Designing a minibinder against an L,D-TPase catalytic domain

The binder covers a surface made mostly of loops on an L,D-TPase catalytic domain-containing protein from Pseudomonadota. Prolines, a leucine and a tryptophan offer nonpolar patches there, among charged aspartates and arginines.

Target sequence: MISSADTSTGGPAIILVTAAADETAGILQFGAYRFPCALGRSGIVATKREGDGGTPTGCFPLRELRYRQDRLAPPATALPLMPICPDDGWCDASGDPAYNRPVRLPYPASAEAMWRTDRLYDLVVPLGYNDDPVIPEEGSAIFFHVANEKDGILQPTEGCVALRPDDMLAVLAHCGPGTSMRIELR

Starting binder, 64 residues: MTKEEIIKRLEEAAENGDYEEFRKVARSVFEEKGLKELVEEIESMDDEKNAKLWTEAIARILDR

Predicted complex (target, then binder):
Amino acid sequence: MISSADTSTGGPAIILVTAAADETAGILQFGAYRFPCALGRSGIVATKREGDGGTPTGCFPLRELRYRQDRLAPPATALPLMPICPDDGWCDASGDPAYNRPVRLPYPASAEAMWRTDRLYDLVVPLGYNDDPVIPEEGSAIFFHVANEKDGILQPTEGCVALRPDDMLAVLAHCGPGTSMRIELR
Amino acid sequence: MTKEEIIKRLEEAAENGDYEEFRKVARSVFEEKGLKELVEEIESMDDEKNAKLWTEAIARILDR
């Protein structure tokens, strides 16, 4: 049941992400901010599975901000702040004990590298999707990160929510431990 | 080479500004460990600030 506080609009505690069915682009709203965002190639989905390219519906805490300290000054935020290291990984192997958890590379099971050649993880916030508890096959590595923009068009993600870097910095400046992202079909 | 020998070579290369030598040593570690993304990423390393960051990561990688 949603409380009155959860239904209030524009509060600094809730980032609201919406898109129409099957759309891979949406709108992110937070306080006075309203920005276009990229979503998964499969759009917003109610029942997510590993590898389906969907952005999950629900309300998820922002766990921490990780950033490329070799590329950026420490961003302004009240989130826990930690740099990304070259050997940081994120396990996406559904049968592994560290599924949907940070790991160090090399790792014996499948893990994505967090230190990317592109700029997508210059700023990255793990969302609390499928992480307490972690359920096998229900999806991993659902983040809020920097968008891949080509010719002014935000490219779809594999399930993450993404903003242009300046838009993301503006949002992050008002985020803290109590901030959550609510993702809904419109 | 031992971890200690590798780290010493990396630190000396960085102190001497010999980033070609630094990249050569780091590349060899990443290739041996199957870290292909880092093989590509190390090629752009060319300053002392980044050398320290990479050396710390390599030390952790070698403990595995």
């Amino acid at each position: 049941m949603i409380s009155s506080a959860d239904t209030s609009t524009g509060g600094p505690a809730i980032i609201l992400v919406t898109a129409a069915a099957d759309e891979t682009a949406g709108i992110l709203q937070f306080g006075a901010y309203r920005f276009p965002c990229a979503l998964g190639r499969s759009g917003i989905v109610a029942t997510k599975r590993e590898g389906d390219g969907g952005t999950p519906t629900g309300c998820f805490p922002l766990r921490e901000l990780r950033y490329r300290q070799d590329r950026l000054a420490p961003p302004a935020t009240a989130l826990p702040l930690m740099p990304i290291c070259p050997d940081d990984g994120w396990c996406d192997a559904s049968g592994d004990p560290a599924y949907n958890r940070p790991v160090r590379l090399p790792y014996p099971a499948s893990a994505e590298a967090m230190w990317r050649t592109d700029r997508l993880y210059d700023l990255v916030v793990p969302l609390g999707y499928n992480d307490d508890p972690v359920i096998p096959e229900e999806g991993s590595a659902i983040f809020f990160h920097v968008a891949n923009e080509k010719d002014g068009i935000l490219q779809p993600t594999e399930g993450c929510v993404a903003l242009r870097p300046d838009d993301m910095l503006a949002v992050l400046a008002h985020c803290g431990p109590g901030t959550s992202m609510r993702i809904e079909l419109r | 080479m031992t971890k200690e020998e590798i780290i010493k070579r990396l630190e000396e290369a960085a102190e001497n500004g010999d980033y070609e030598e630094f990249r050569k040593v780091a590349r060899s570690v990443f290739e041996e460990k199957g870290l292909k993304e880092l093989v590509e990423e190390i090629e752009s390393m060319d300053d002392e600030k980044n050398a320290k960051l990479w050396t710390e990561a390599i030390a952790r990688i070698l403990d595995r």

All structures and binding outcomes described here are computed rather than measured. Each variant is made from, and compared with, the parent sequence, meaning the best design so far. Substitutions are always in the binder, and residues numbered above 64 belong to the target.

1. Problem: Binder Leu38 rests on target Pro86, and Ile61 on Asp87 and Pro106. Glu41 forms a salt bridge with Arg68 and hydrogen bonds with Trp115 and Thr117, while Ser44 has no stable partner. What does Leu38Trp/Glu41Asp/Ser44Glu/Ile61Asn do? Solution: Predicted affinity is higher, and this becomes the parent sequence. Trp38 lies against Asp87, Asp41 keeps only Trp115, and Asn61 grazes Pro106. Glu44 pairs with Arg71, and new hydrogen bonds join binder Asn50 to Asp70 and Arg64 to the Leu105 backbone. These links may outweigh those lost, though the substitutions are not separated here.

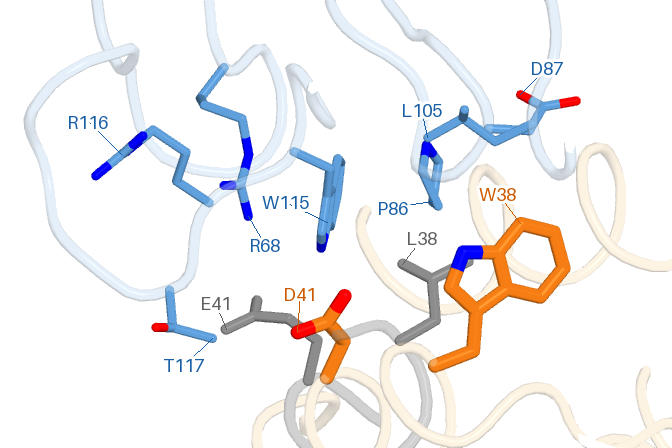
Glu41Asp and Leu38Trp, with old side chains gray, new ones orange, and target residues including Arg68, Asp87 and Trp115 blue. In every panel, a dashed line is a polar contact in that particular model; some don't hold up in repeat predictions, and the text doesn't count them.

2. Problem: Binder Glu44 and Arg60 form salt bridges with target Arg71 and Asp87. Asn50 hydrogen-bonds to Asp70, and Arg64 to the backbone of Leu105 and Pro106. How does Glu44Ser/Asn50Glu/Arg60Lys/Arg64Asp fare? Solution: Predicted binding is greatly reduced, and no reliable complex emerges. Losing the Arg71 pairing and placing an acid beside Asp70 are plausible causes.

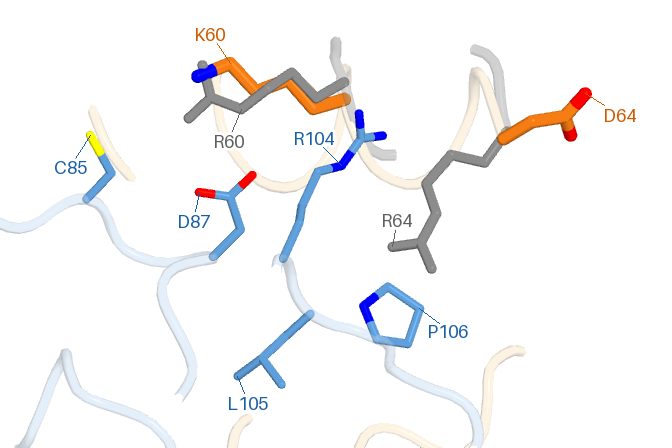
Arg60Lys and Arg64Asp near target Asp87, Arg104, Leu105 and Pro106.

3. Problem: Binder Ala57 sits against target Pro86 and Asp87, while Glu44, Arg60 and Arg64 make the polar links just described. What follows from Glu44Lys/Ala57Ile/Arg60Gln/Arg64Val? Solution: Predicted affinity is much lower, with the binder's placement uncertain. Lys44 may repel Arg71, Ile57 may crowd the loop, and the neutral replacements cannot supply the arginines' charge.

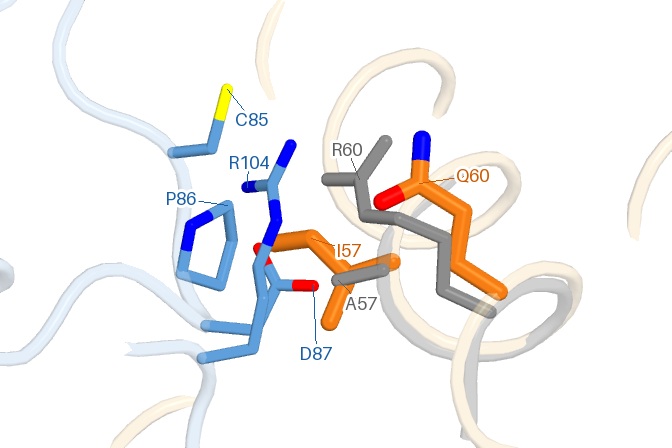
Arg60Gln and Ala57Ile overlaid on the parent's pose, near target Pro86, Asp87 and Arg104.

4. Problem: Lys49, in binder helix 4, leans on target Asp70. What is the effect of Lys49Ile? Solution: Predicted binding is greatly improved, and the substitution is carried forward. Ile49 contacts Gln69 as well as Asp70. The lysine makes no salt bridge despite its acidic neighbour, so a less flexible, nonpolar side chain probably gains packing at little cost.

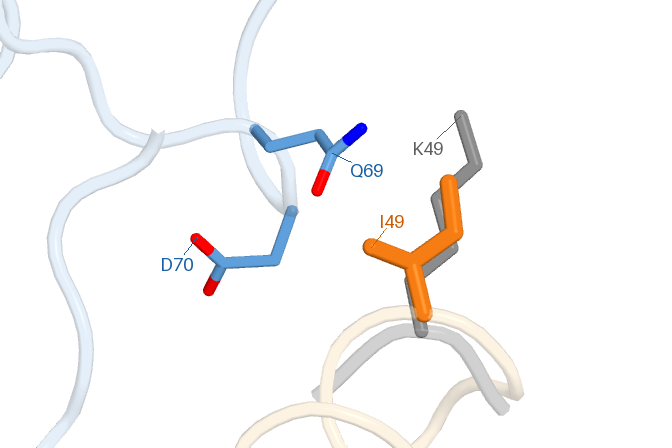
Lys49Ile beside target Gln69 and Asp70.

5. Problem: Binder Asp41, Asn50 and Leu53 all touch target Trp115, and Asn50 also hydrogen-bonds to Asp70. What happens with Asp41Ala/Asn50Ser/Leu53Ala? Solution: This variant has higher predicted affinity and becomes the parent sequence. Ala41 only brushes Trp115, and Ser50 keeps both neighbours without the hydrogen bond. Ala53 meets Pro86 and Trp115, and binder Trp54 gains contact with Trp115. Together, the smaller side chains may let helix 4 settle closer.

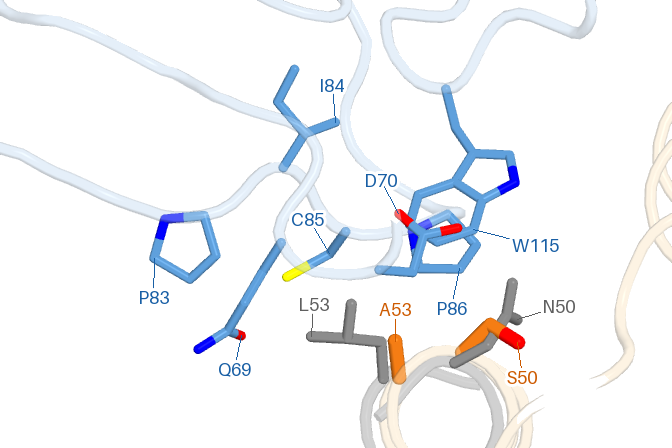
Leu53Ala and Asn50Ser with target Asp70, Pro86 and Trp115.

6. Problem: In the binder's loops, Leu35 rests on target Pro106 and Asp47 grazes Asp70. Glu44 and Arg60 hold their salt bridges to Arg71 and Asp87. How does Leu35Ala/Glu44Ala/Asp47Ala/Arg60Lys compare? Solution: Predicted binding is sharply reduced, leaving no dependable bound arrangement. Removing both a charge pair and a nonpolar contact could account for this.

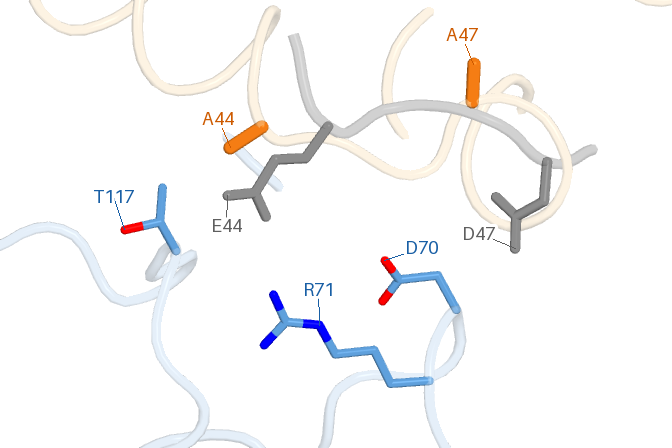
Glu44Ala and Asp47Ala overlaid on the parent's pose, near target Asp70, Arg71 and Thr117.

7. Problem: Asn61, in helix 4, makes only glancing contact with target Pro106. What does the reversion Asn61Ile do? Solution: Predicted affinity is far lower. Ile61 skims Leu105 and Pro106, and binder Trp38 gains contact with Leu105. These small shifts do not explain the loss.

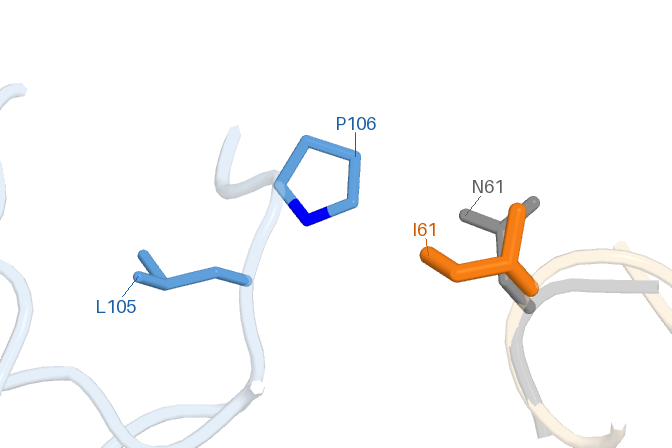
Asn61Ile beside target Leu105 and Pro106.

8. Problem: In helix 3, Glu37 has no lasting target contact and Trp38 lies on Asp87, while Asn61 in helix 4 grazes Pro106. What comes of Glu37Asn/Trp38Ala/Asn61Ile? Solution: Predicted binding is strongly reduced. The binder shifts, with Asn37 hydrogen-bonding to the Trp115 backbone and Ala38 and Ile61 meeting Pro86. Leu35 leaves Pro106, and Ile49 leaves Gln69 and Asp70. The new contacts apparently do not repay these losses.

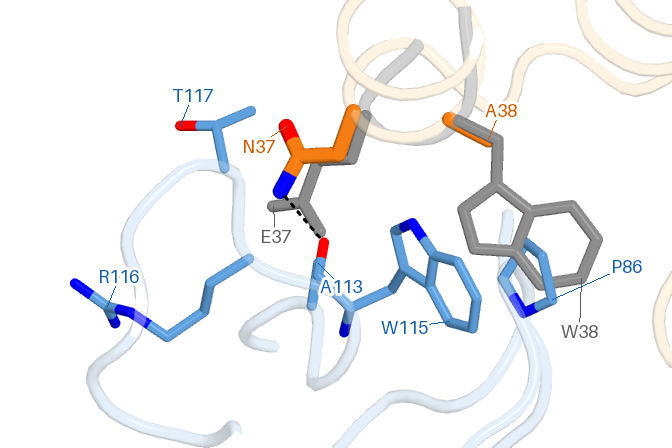
Trp38Ala and Glu37Asn near target Pro86, Trp115 and Thr117, with the parent overlaid on the new pose.

9. Problem: Binder Trp54 lies against target Pro86 and Trp115, Trp38 touches Asp87, and Glu37 lacks a target partner. How does Glu37Asn/Trp38Ala/Trp54Tyr fare? Solution: The result is much lower predicted affinity. Asn37 and Tyr54 both hydrogen-bond to Trp115, but Ala38 hardly reaches Pro86, Ser50 loses Asp70 and Trp115, and Ala53 loses Pro86. The lost packing may matter more than the added hydrogen bonds.

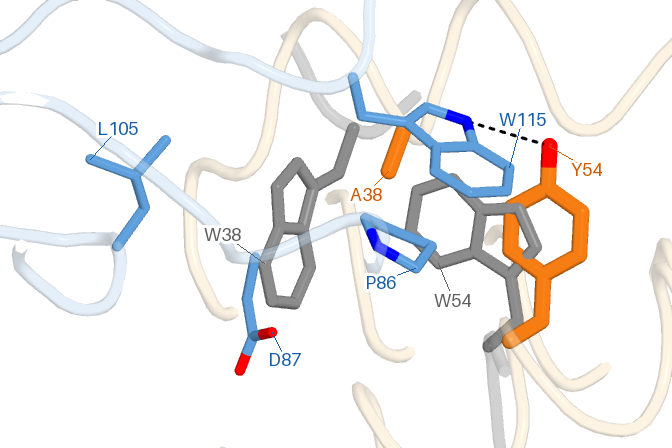
Trp54Tyr and Trp38Ala with target Pro86, Asp87, Leu105 and Trp115.

10. Problem: Trp54, in helix 4, spans target Pro86 and Trp115. What does Trp54Tyr do alone? Solution: Predicted binding is greatly reduced, and the binder cannot be placed reliably. Tyrosine is also aromatic, but its single ring probably covers these two residues less well than tryptophan's fused rings.

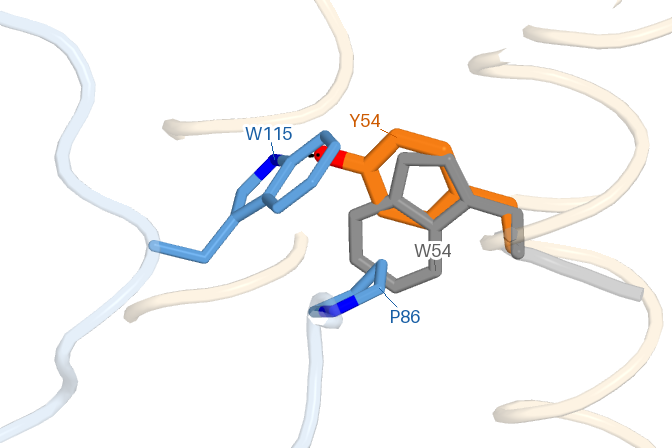
Trp54Tyr beside target Pro86 and Trp115.

11. Problem: Binder Glu37 makes no persistent contact with the target. What is the effect of Glu37Trp? Solution: Predicted affinity is far lower, with no trustworthy pose. Contacts offer no explanation, though added bulk or lost negative charge might be responsible.

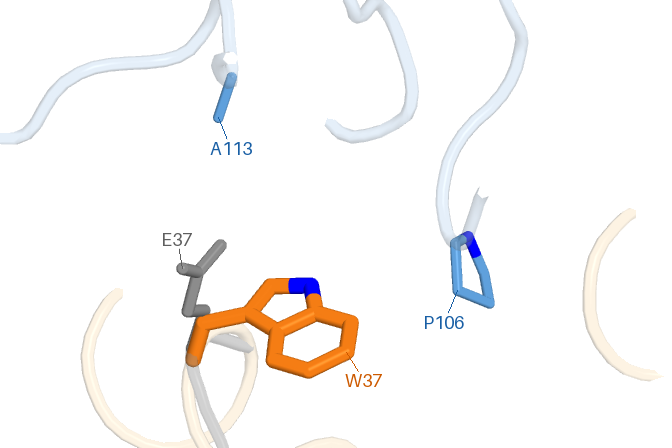
Glu37Trp overlaid on the parent's pose, near target Pro106 and Ala113.

12. Problem: Binder Asp47 grazes target Asp70, and Ile49 covers Gln69 and Asp70. Ala53 touches Pro86 and Trp115, and Ala57 touches Pro86 and Asp87. What follows from Asp47Ser/Ile49Thr/Ala53Leu/Ala57Gly? Solution: Predicted binding is markedly reduced. Ser47 and Thr49 keep the same neighbours, but positions 53 and 57 lose Pro86, which Trp38 now meets, and Ser50 loses Trp115. Leucine may hold helix 4 away, while glycine removes a packing methyl group and tends to weaken helices.

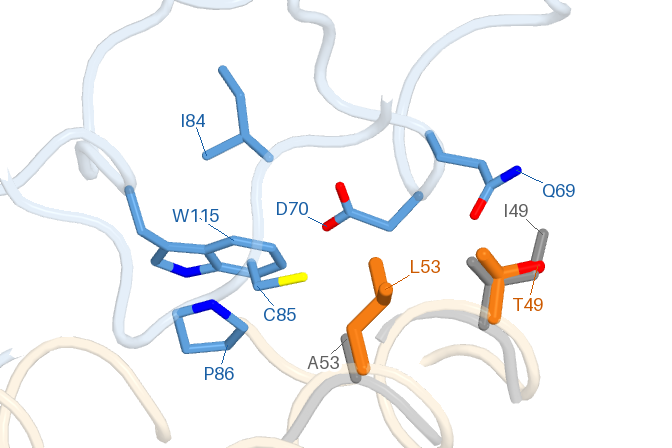
Ala53Leu and Ile49Thr with target Gln69, Asp70, Pro86 and Trp115.

13. Problem: Binder Glu37 has no regular target partner, Trp54 covers Pro86 and Trp115, and Asn61 skims Pro106. How does Glu37Asn/Trp54Tyr/Asn61Ile compare? Solution: Its predicted affinity is much lower. Tyr54 hydrogen-bonds to Trp115, but Ser50 loses that residue and Arg64 loses Pro106. Trp54Tyr and Asn61Ile are each costly alone, so Asn37, still without a partner, need not be the cause.

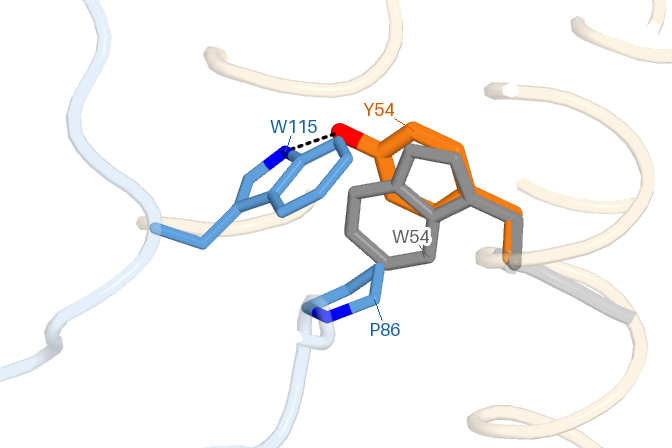
Trp54Tyr in this variant, with target Pro86 and Trp115.

14. Problem: Binder Trp38 rests against target Asp87. What does Trp38Ala do alone? Solution: Predicted binding is greatly reduced. Ala38 has no stable contact with the target, which suggests that this position needs a large side chain to reach from helix 3 to the loop.

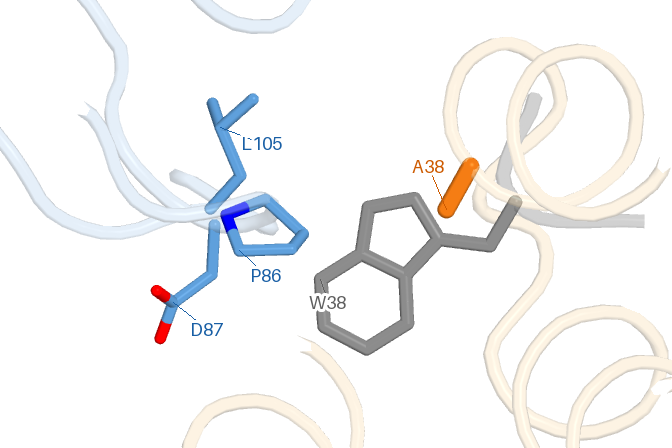
Trp38Ala near target Pro86, Asp87 and Leu105.

15. Problem: Neither Glu37 nor Val39 in helix 3 consistently touches the target, whereas Trp54 contacts Pro86 and Trp115. What happens with Glu37Asn/Val39Ala/Trp54Tyr? Solution: Predicted affinity is far lower, and the bound arrangement is uncertain. Trp54Tyr does this alone, so it may be sufficient here, and the roles of the other two remain unknown.

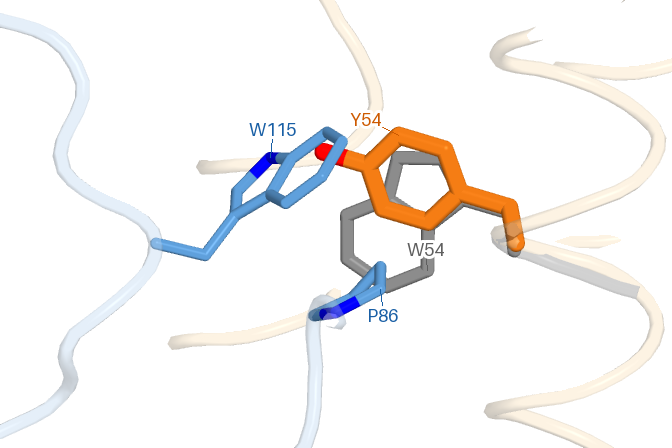
Trp54Tyr overlaid on the parent's pose, beside target Pro86 and Trp115.

The best design is variant 5, with much higher predicted affinity than the start and a confidently modelled interface. It carries Leu38Trp/Glu41Ala/Ser44Glu/Lys49Ile/Asn50Ser/Leu53Ala/Ile61Asn.

Final sequence: MTKEEIIKRLEEAAENGDYEEFRKVARSVFEEKGLKEWVEAIEEMDDEISAKAWTEAIARNLDR

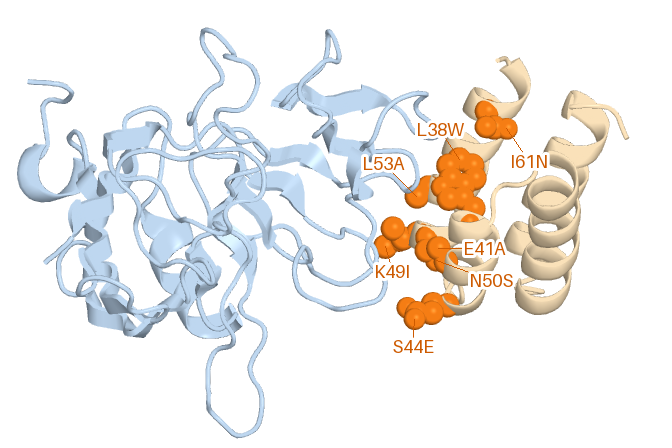
The final complex, with the target pale blue, the binder pale orange, and side chains that differ from the start as orange spheres.

Against this target, the predictions favor binder tryptophans at 54, across target Pro86 and Trp115, and at 38, against Asp87. They prefer isoleucine to lysine at 49, beside Gln69 and Asp70. For less clear reasons, they also prefer asparagine to isoleucine at 61 and glutamate to tryptophan at 37. A single substitution supports each of these choices.

Combined substitutions give less direct support for small side chains at 41, 50, 53 and 57, facing the Pro86 and Trp115 patch. The same holds for Glu44 and Arg60, paired with target Arg71 and Asp87, and for Leu35 and Arg64 at Pro106. The predictions argue against shrinking either tryptophan, crowding the close face of helix 4, removing the surrounding charge pairs, or giving up packing merely to add hydrogen bonds.